The target is human ferredoxin-fold anticodon-binding domain-containing protein 1 (FDXACB1).

Target sequence: LYPPCYVHDVSFWIDQKKGFDELEFHTVARAVSQDTIISIQFLSRFQHPKTQQVSLCYRLTYQTCDKALTQQQVASMQSQFRKEIQQHLYVIPR

Starting antibody Fv, numbered sequentially along each chain: VH: QVQLVQSGAEVKKPGATVKISCKVSGYTFTDYFMHWVQQAPGKGLEWMGRIDPDDGETRYDPKFQGRVTITADTSTDTAYMELSSLRSEDTAVYYCARDYEPDIWYWRYFDYWGQGTLVTVSS VL: DIVMTQSPDSLAVSLGERATINCKSSQSVLYEGDNKNYLAWYQQKPGQPPKLLIYYASTRESGVPDRFSGSGSGTDFTLTISSLQAEDVAVYYCQQYWGHPTFGQGTKLEQL

The predicted pose of the binder on its target:
């Protein structure tokens, strides 16, 4: 039987000057989740009509093949991931 | 008019250190990243690293990590690249290059370049 | 690292004829978020720094003549000079900026 699969989206404002580094985004995801995030899918780009700030949204799929993940474990990983991208990618999570 | 003016050619011995300057004019120095690119004879262009002059953040190509130090002095609008433990294969022309102002992307292409600085490493 | 491979290493073209330079990346440089290819082209004449010609694979930099055009997507890209002029004799480089910058090895364009 397949272990449960959890899907969480993350959206964030990018730093106007630094810009977004997608390779580093993937690197942070692998490090925080110890490769439990098996899929990272771009969903959308939004530009705020007044401020011109840009936000990006990605879908993260959590799953393991050898032991079941709990919702609490995934929530913890997602929370840490949001914190780490703020520090490493200069983004502001929404 | 945007200008990037580099320091003059240098001759160095193996094991020495070189520090090249790149003085900018015609734009606000802290608004753009400053990059350094090596061009060895017969080897095209190789990106070495870059600095954000506004906060001093640097990124380096792993090939040069540990030997290269990029700095910026915002009081003189000048970027510097220091390369240590010089080897004969470091004989090259070194360029500073300004990126464009990106709206969403971290990595850049280069719209203005310095004139280049030849560094010759010979015993 | 994303490896950029140009072909040919050199070519000779008669004035007024078409020149075609190819560039291949070891992985896609297309970003789905904006649907742009993060690929630039440069011209370098002897004793001069590189000069930007094309960015986003196909957008010509201001002041670059119309005879220069870029095309391609994903991993395969082409710089075309529709009618070679004498001043176009130079070395041409492609560069990706999807990740930290890497350049092709260069293509030397000579007048036949």
């Amino acid at each position: 039987l397949y272990p449960p699969c959890y899907v969480h989206d993350v959206s964030f404002w990018i730093d106007q000057k630094k810009g977004f580094d997608e390779l580093e985004f993937h690197t942070v995801a692998r490090a925080v989740s110890q490769d439990t995030i098996i899929s990272i899918q771009f969903l959308s780009r939004f530009q705020h009509p007044k401020t011109q700030q840009v936000s990006l949204c990605y879908r993260l799929t959590y799953q393991t093949c050898d032991k079941a993940l709990t919702q609490q474990q995934v929530a913890s990983m997602q929370s840490q991931f949001r914190k780490e991208i703020q520090q490493h990618l200069y983004v502001i999570p929404r | 008019q945007v200008q990037l003016v580099q320091s003059g050619a240098e001759v160095k011995k193996p094991g020495a250190t070189v520090k090249i300057s790149c003085k900018v004019s015609g734009y606000t120095f802290t608004d753009y990243f400053m990059h350094w690119v090596q061009q060895a004879p017969g080897k095209g262009l190789e990106w070495m690293g870059r600095i954000d002059p506004d906060d001093g953040e640097t990124r380096y190509d792993p090939k040069f990590q540990g030997r290269v130090t990029i700095t910026a002095d915002t009081s003189t609008d000048t970027a510097y690249m220091e390369l240590s433990s010089l080897r004969s294969e470091d004989t090259a022309v070194y360029y500073c290059a300004r990126d464009y102002e990106p709206d969403i992307w971290y990595w850049r292409y280069f719209d203005y370049w310095g004139q280049g600085t030849l560094v010759t490493v010979s015993s | 690292d994303i490896v950029m491979t140009q072909s040919p290493d050199s070519l000779a073209v008669s004035l007024g004829e078409r020149a075609t330079i190819n560039c291949k990346s070891s992985q896609s440089v297309l970003y789905e978020g904006d649907n742009k290819n993060y690929l630039a082209w440069y011209q370098q004449k002897p004793g001069q720094p590189p000069k930007l010609l094309i960015y986003y694979a196909s957008t010509r930099e201001s002041g670059v003549p119309d005879r220069f055009s870029g095309s391609g997507s994903g991993t395969d890209f082409t710089l075309t000079i529709s009618s070679l002029q004498a001043e176009d004799v130079a070395v041409y480089y492609c560069q990706q900026y999807w990740g930290h910058p890497t350049f092709g090895q260069g293509t030397k364009l000579e007048q036949l």

All structures and effects below were predicted by a model, and none has been checked in the lab.

The first mutant carried VL W98->Y, and its predicted affinity was far higher than that of the starting Fv. In CDR-L3, the tryptophan had simply rested against target E22. Tyrosine hydrogen-bonded to that glutamate and also lay against target L23. A ring tipped with a hydroxyl probably suited this spot, where a carboxylate sits beside a hydrophobic side chain. This mutant became the current lead.

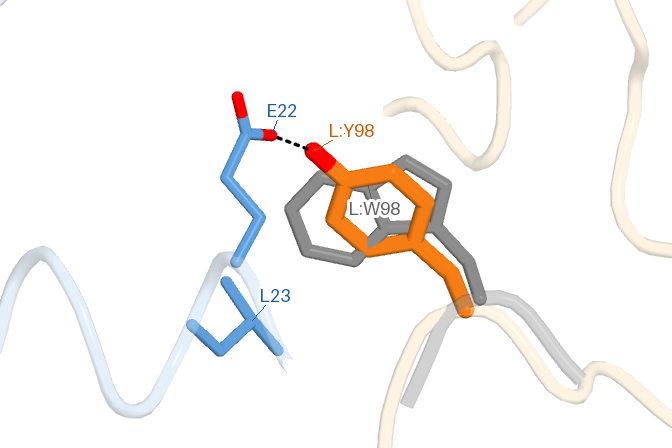
VL W98->Y beside target E22 and L23, with the old side chain in gray, the new one in orange and target residues in blue. These views use one predicted model apiece and draw its polar contacts as dashes; the text counts only contacts that most of the models share.

With VH D55->N, predicted affinity fell sharply. The CDR-H2 aspartate had formed a salt bridge with target K18. Asparagine is nearly the same shape but neutral, which suggests that the charge was what mattered. The mutant could not be placed reliably on the target, so its new contacts could not be interpreted, and D55 stayed.

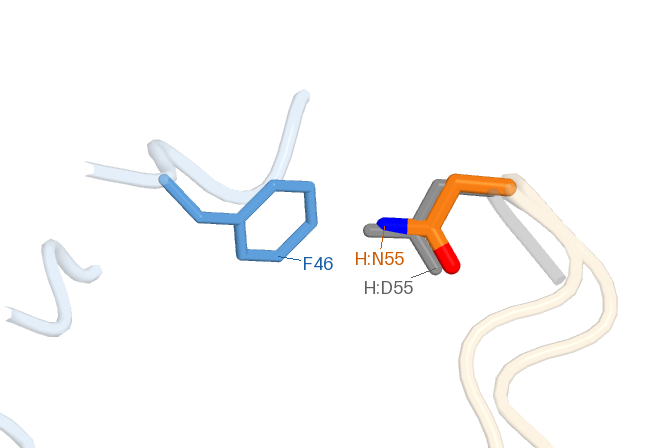
VH D55->N, with the previous binder overlaid on the new pose and target F46 drawn.

VH W105->Y, in CDR-H3, left predicted affinity about where it was. Tryptophan had leaned on target E22, while tyrosine spread across F20, D21 and E22 and hydrogen-bonded to the E22 backbone. Nearby, VH Y106 gained contact with target Y90, but VH I104 lost target V54 and VH W107 stopped resting against target D21. The gains and losses may have cancelled, and the edit was not kept.

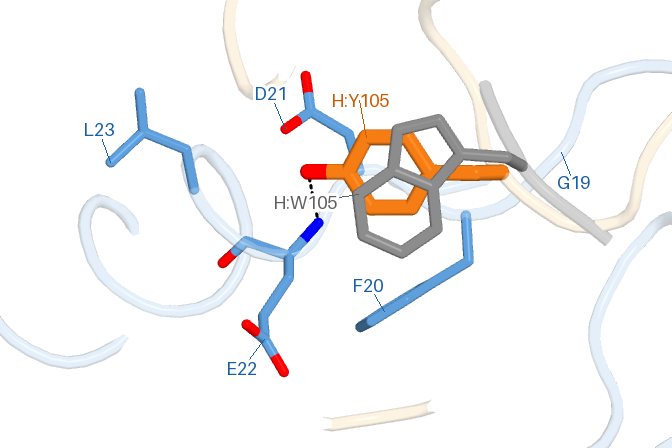
VH W105->Y alongside the target stretch from G19 to L23.

The double mutant VH E57->Q/W105->N had lower predicted affinity than the current lead. In CDR-H2, glutamine preserved the contacts of E57 with target Y90 but replaced its salt bridge to target K18 with a hydrogen bond. Asparagine at VH 105 gave up the packing against target E22 and only grazed K18, G19 and F20. Losing a charge beside the lysine was a plausible cause, although neither edit was tried alone. Both were dropped.

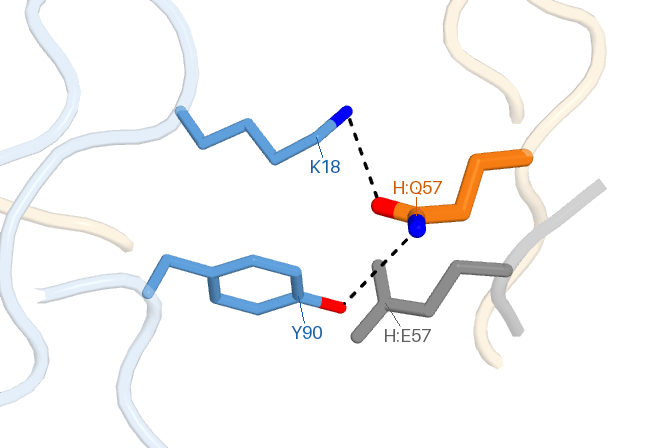
VH E57->Q with target K18 and Y90.

Combining VH I104->Y/VL Y31->V made no appreciable difference to predicted affinity. The CDR-H3 isoleucine had touched target I14 and V54. Tyrosine kept I14 and the backbone hydrogen bond to target F20, reached Q16 and L56, and hydrogen-bonded to R45. In CDR-L1, however, valine hardly reached target E22 and lacked the old hydrogen bond to target Y58, and VL Y98 lost its bond to E22 as well. One edit may have offset the other, or both may have mattered little. The current lead was unchanged.

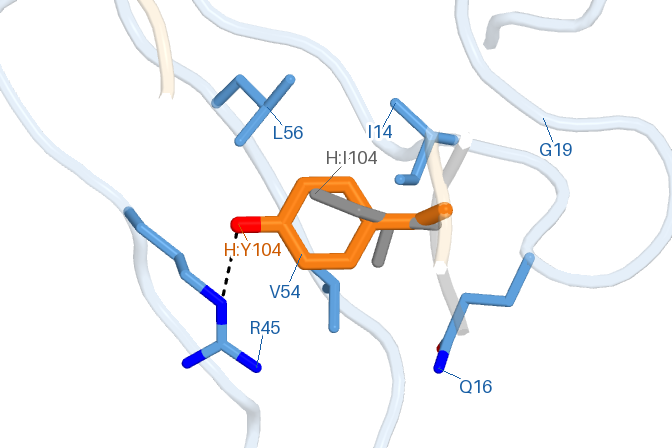
VH I104->Y among target I14, Q16, G19, R45, V54 and L56.

Predicted affinity rose with VH E101->Y/W105->S, both in CDR-H3. The glutamate had made no lasting contact with the target, whereas tyrosine settled against target K17. Serine surrendered the tryptophan's contact with target E22 and only brushed K18 to F20, while VL Y31 picked up a hydrogen bond to the target F20 backbone. The new ring may have added useful packing, and the smaller residue may have let its neighbours settle, but the credit could not be divided. Both edits entered the current lead.

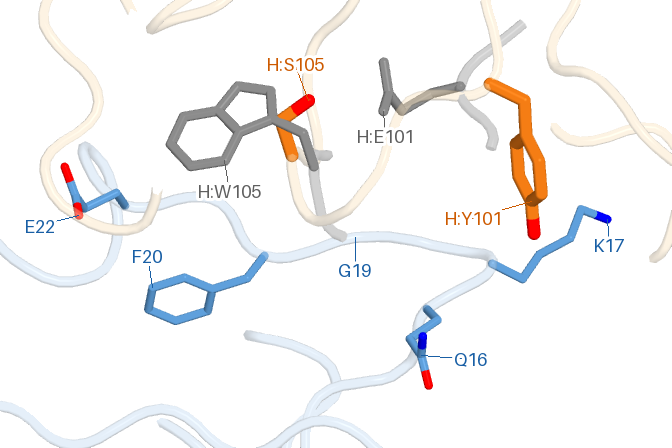
VH E101->Y/W105->S with target Q16, K17, G19, F20 and E22.

Next came VH I104->F, which lowered predicted affinity. Phenylalanine retained the isoleucine's contact with target I14 and its backbone hydrogen bond to F20, and added Q16 and V54. Those contacts did not explain the loss. A rigid, flat ring might have fitted this patch less comfortably than a branched aliphatic chain, although tyrosine had shown no net cost here when paired with another edit. Isoleucine was retained.

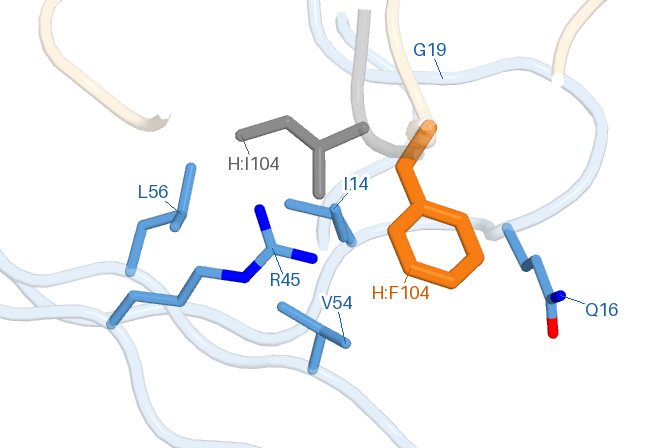
VH I104->F surrounded by target I14, Q16, G19, R45, V54 and L56.

VL G33->S, in CDR-L1, was expected to hurt binding. Serine kept the glycine's backbone hydrogen bond to target E22, added another through its hydroxyl, and touched target F42 and L56. Elsewhere, VH Y101 came away from target K17 and VL Y98 no longer pressed against E22. The local gains may have cost better contacts, or a hydroxyl may have been a poor match for the hydrophobic F42 and L56. The edit was set aside.

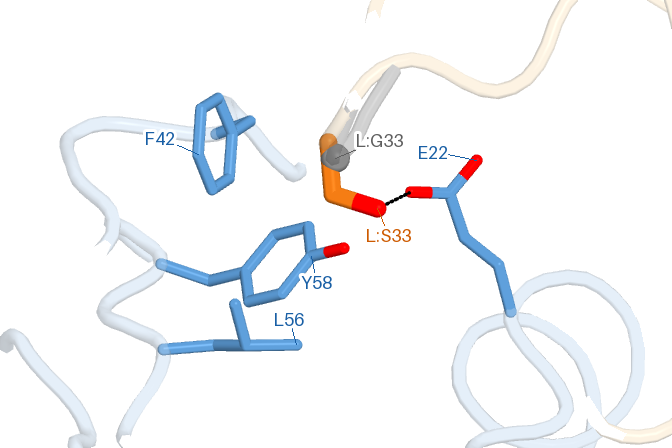
VL G33->S near target E22, F42, L56 and Y58.

At the same position, VL G33->P raised predicted affinity. The glycine's backbone hydrogen bond to target E22 disappeared, as would be expected for a residue with no amide hydrogen, and the proline ring sat against target F42 and L56. VH I104 also gained contact with target R45 and V54, and VL E32 with F42. Serine had reached the same hydrophobic pair, so contact alone seemed insufficient. Proline's nonpolar ring, its stiffening of the loop, or both probably made the difference. It joined the current lead.

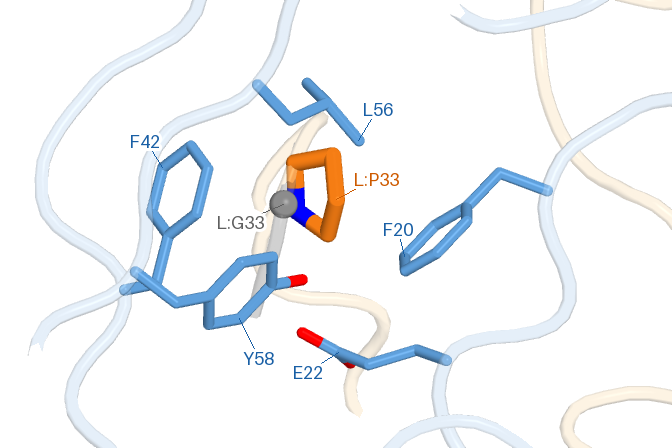
VL G33->P near target F20, E22, F42, L56 and Y58.

Predicted affinity was essentially unchanged by VL E32->R. This CDR-L1 glutamate had sat close to target E22, a pairing of like charges. Arginine removed that repulsion and kept both the backbone hydrogen bond to E22 and the packing against E22 and F42, but it formed no salt bridge of its own. Elsewhere, VH R59 paired with target D21, while contacts with target Q16, K17 and V54 were lost, perhaps evening things out. The arginine was not carried forward.

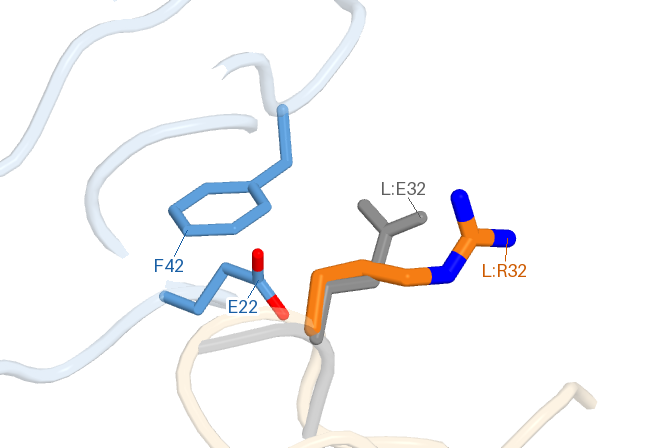
VL E32->R next to target E22 and F42.

The VH D55->S mutant had far lower predicted affinity than the current lead. The edit removed the salt bridge to target K18, and again the modelled complex was too uncertain to read. Both asparagine and serine can form hydrogen bonds, yet neither could stand in for aspartate, which strengthened the case for a negative charge here. D55 remained.

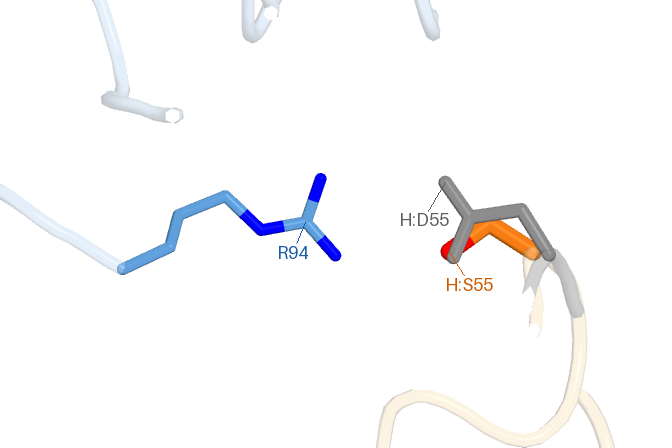
VH D55->S, with the previous binder superimposed on the new pose and target R94 drawn.

For VL Y98->N, predicted affinity fell. Tyrosine had hydrogen-bonded to target E22 and nestled against E22 and L23, while the shorter asparagine only skimmed D21 and L23. Taken with the original tryptophan, this suggested that neither bulk nor polarity was sufficient by itself, and that tyrosine offered both reach and a well-placed hydroxyl. The current lead kept Y98.

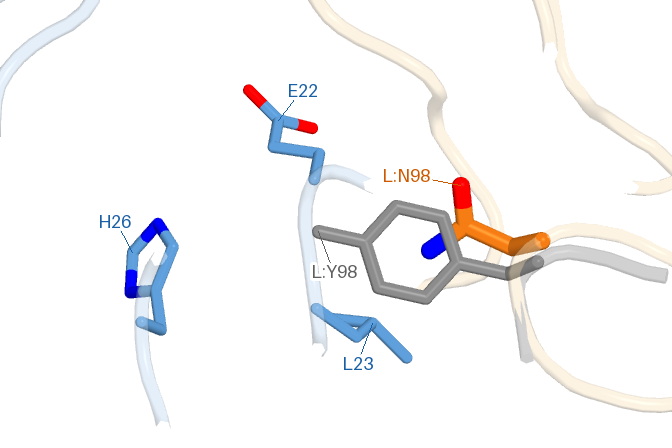
VL Y98->N with target E22, L23 and H26.

VL E32->H was expected to help slightly. Histidine preserved the backbone hydrogen bond to target E22 and the packing against E22 and F42, and it replaced the like-charge pairing with a side-chain hydrogen bond to E22. Arginine had also removed the negative charge without a net benefit, so the new bond was the likelier source of this small gain. The edit was added to the current lead.

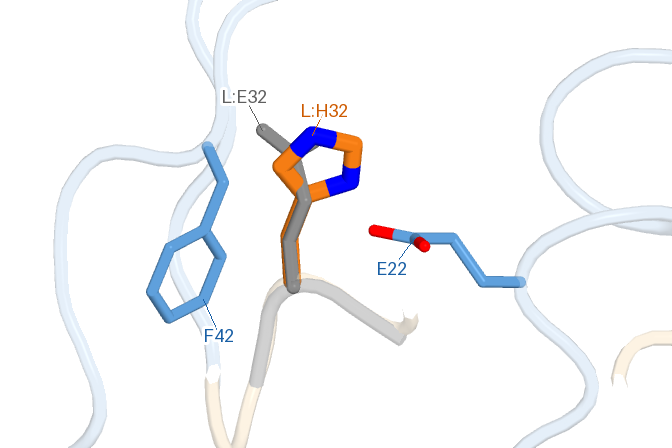
VL E32->H next to target E22 and F42.

With VH D54->E, in CDR-H2, predicted affinity held roughly steady. Aspartate and glutamate each formed a salt bridge with target K17, whose flexible side chain could presumably accommodate the extra methylene. D54 was left in place.

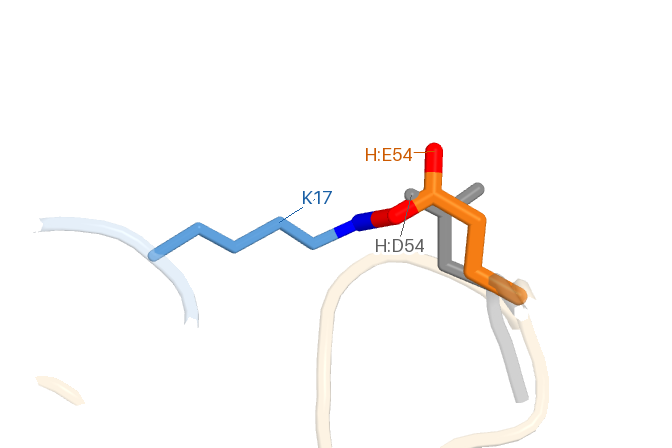
VH D54->E with target K17.

The best design overall combined VH E101->Y/W105->S with VL E32->H/G33->P/W98->Y. Its predicted affinity was far higher than that of the starting Fv, and its interface was modelled with confidence.

Final sequence: VH: QVQLVQSGAEVKKPGATVKISCKVSGYTFTDYFMHWVQQAPGKGLEWMGRIDPDDGETRYDPKFQGRVTITADTSTDTAYMELSSLRSEDTAVYYCARDYYPDISYWRYFDYWGQGTLVTVSS VL: DIVMTQSPDSLAVSLGERATINCKSSQSVLYHPDNKNYLAWYQQKPGQPPKLLIYYASTRESGVPDRFSGSGSGTDFTLTISSLQAEDVAVYYCQQYYGHPTFGQGTKLEQL

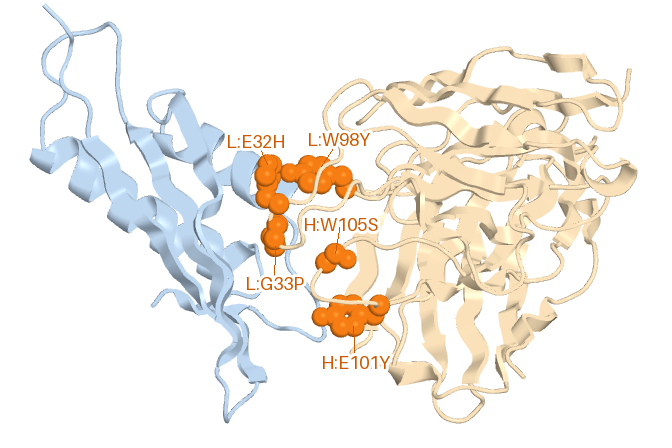
The whole final complex, with the target in pale blue, the binder in pale orange and the side chains that differ from the start as orange spheres.

Overall, the predictions favored an acidic CDR-H2 facing the target's lysine loop, with VH D52, D55 and E57 around target K18 and either aspartate or glutamate at VH 54 for K17. In CDR-H3, VH I104 and Y106 held target F20 through backbone hydrogen bonds, with isoleucine preferred to phenylalanine against target I14 and V54. VH D103 paired with target R45, VH W107 bonded to D21, and VH R108 to the backbone of K17 and K18, though these were never varied. Tyrosine at VH 101 and a small serine at VH 105 were favored as a pair.

On the VL side, the predictions favored hydrogen-bond donors that also lie against target E22, namely tyrosine at VL 98 and, by a slight margin, histidine at VL 32, along with proline at VL 33 against target F42 and L56. They argued against serine at VL 33, tryptophan or asparagine at VL 98 and, above all, neutral replacements for VH D55.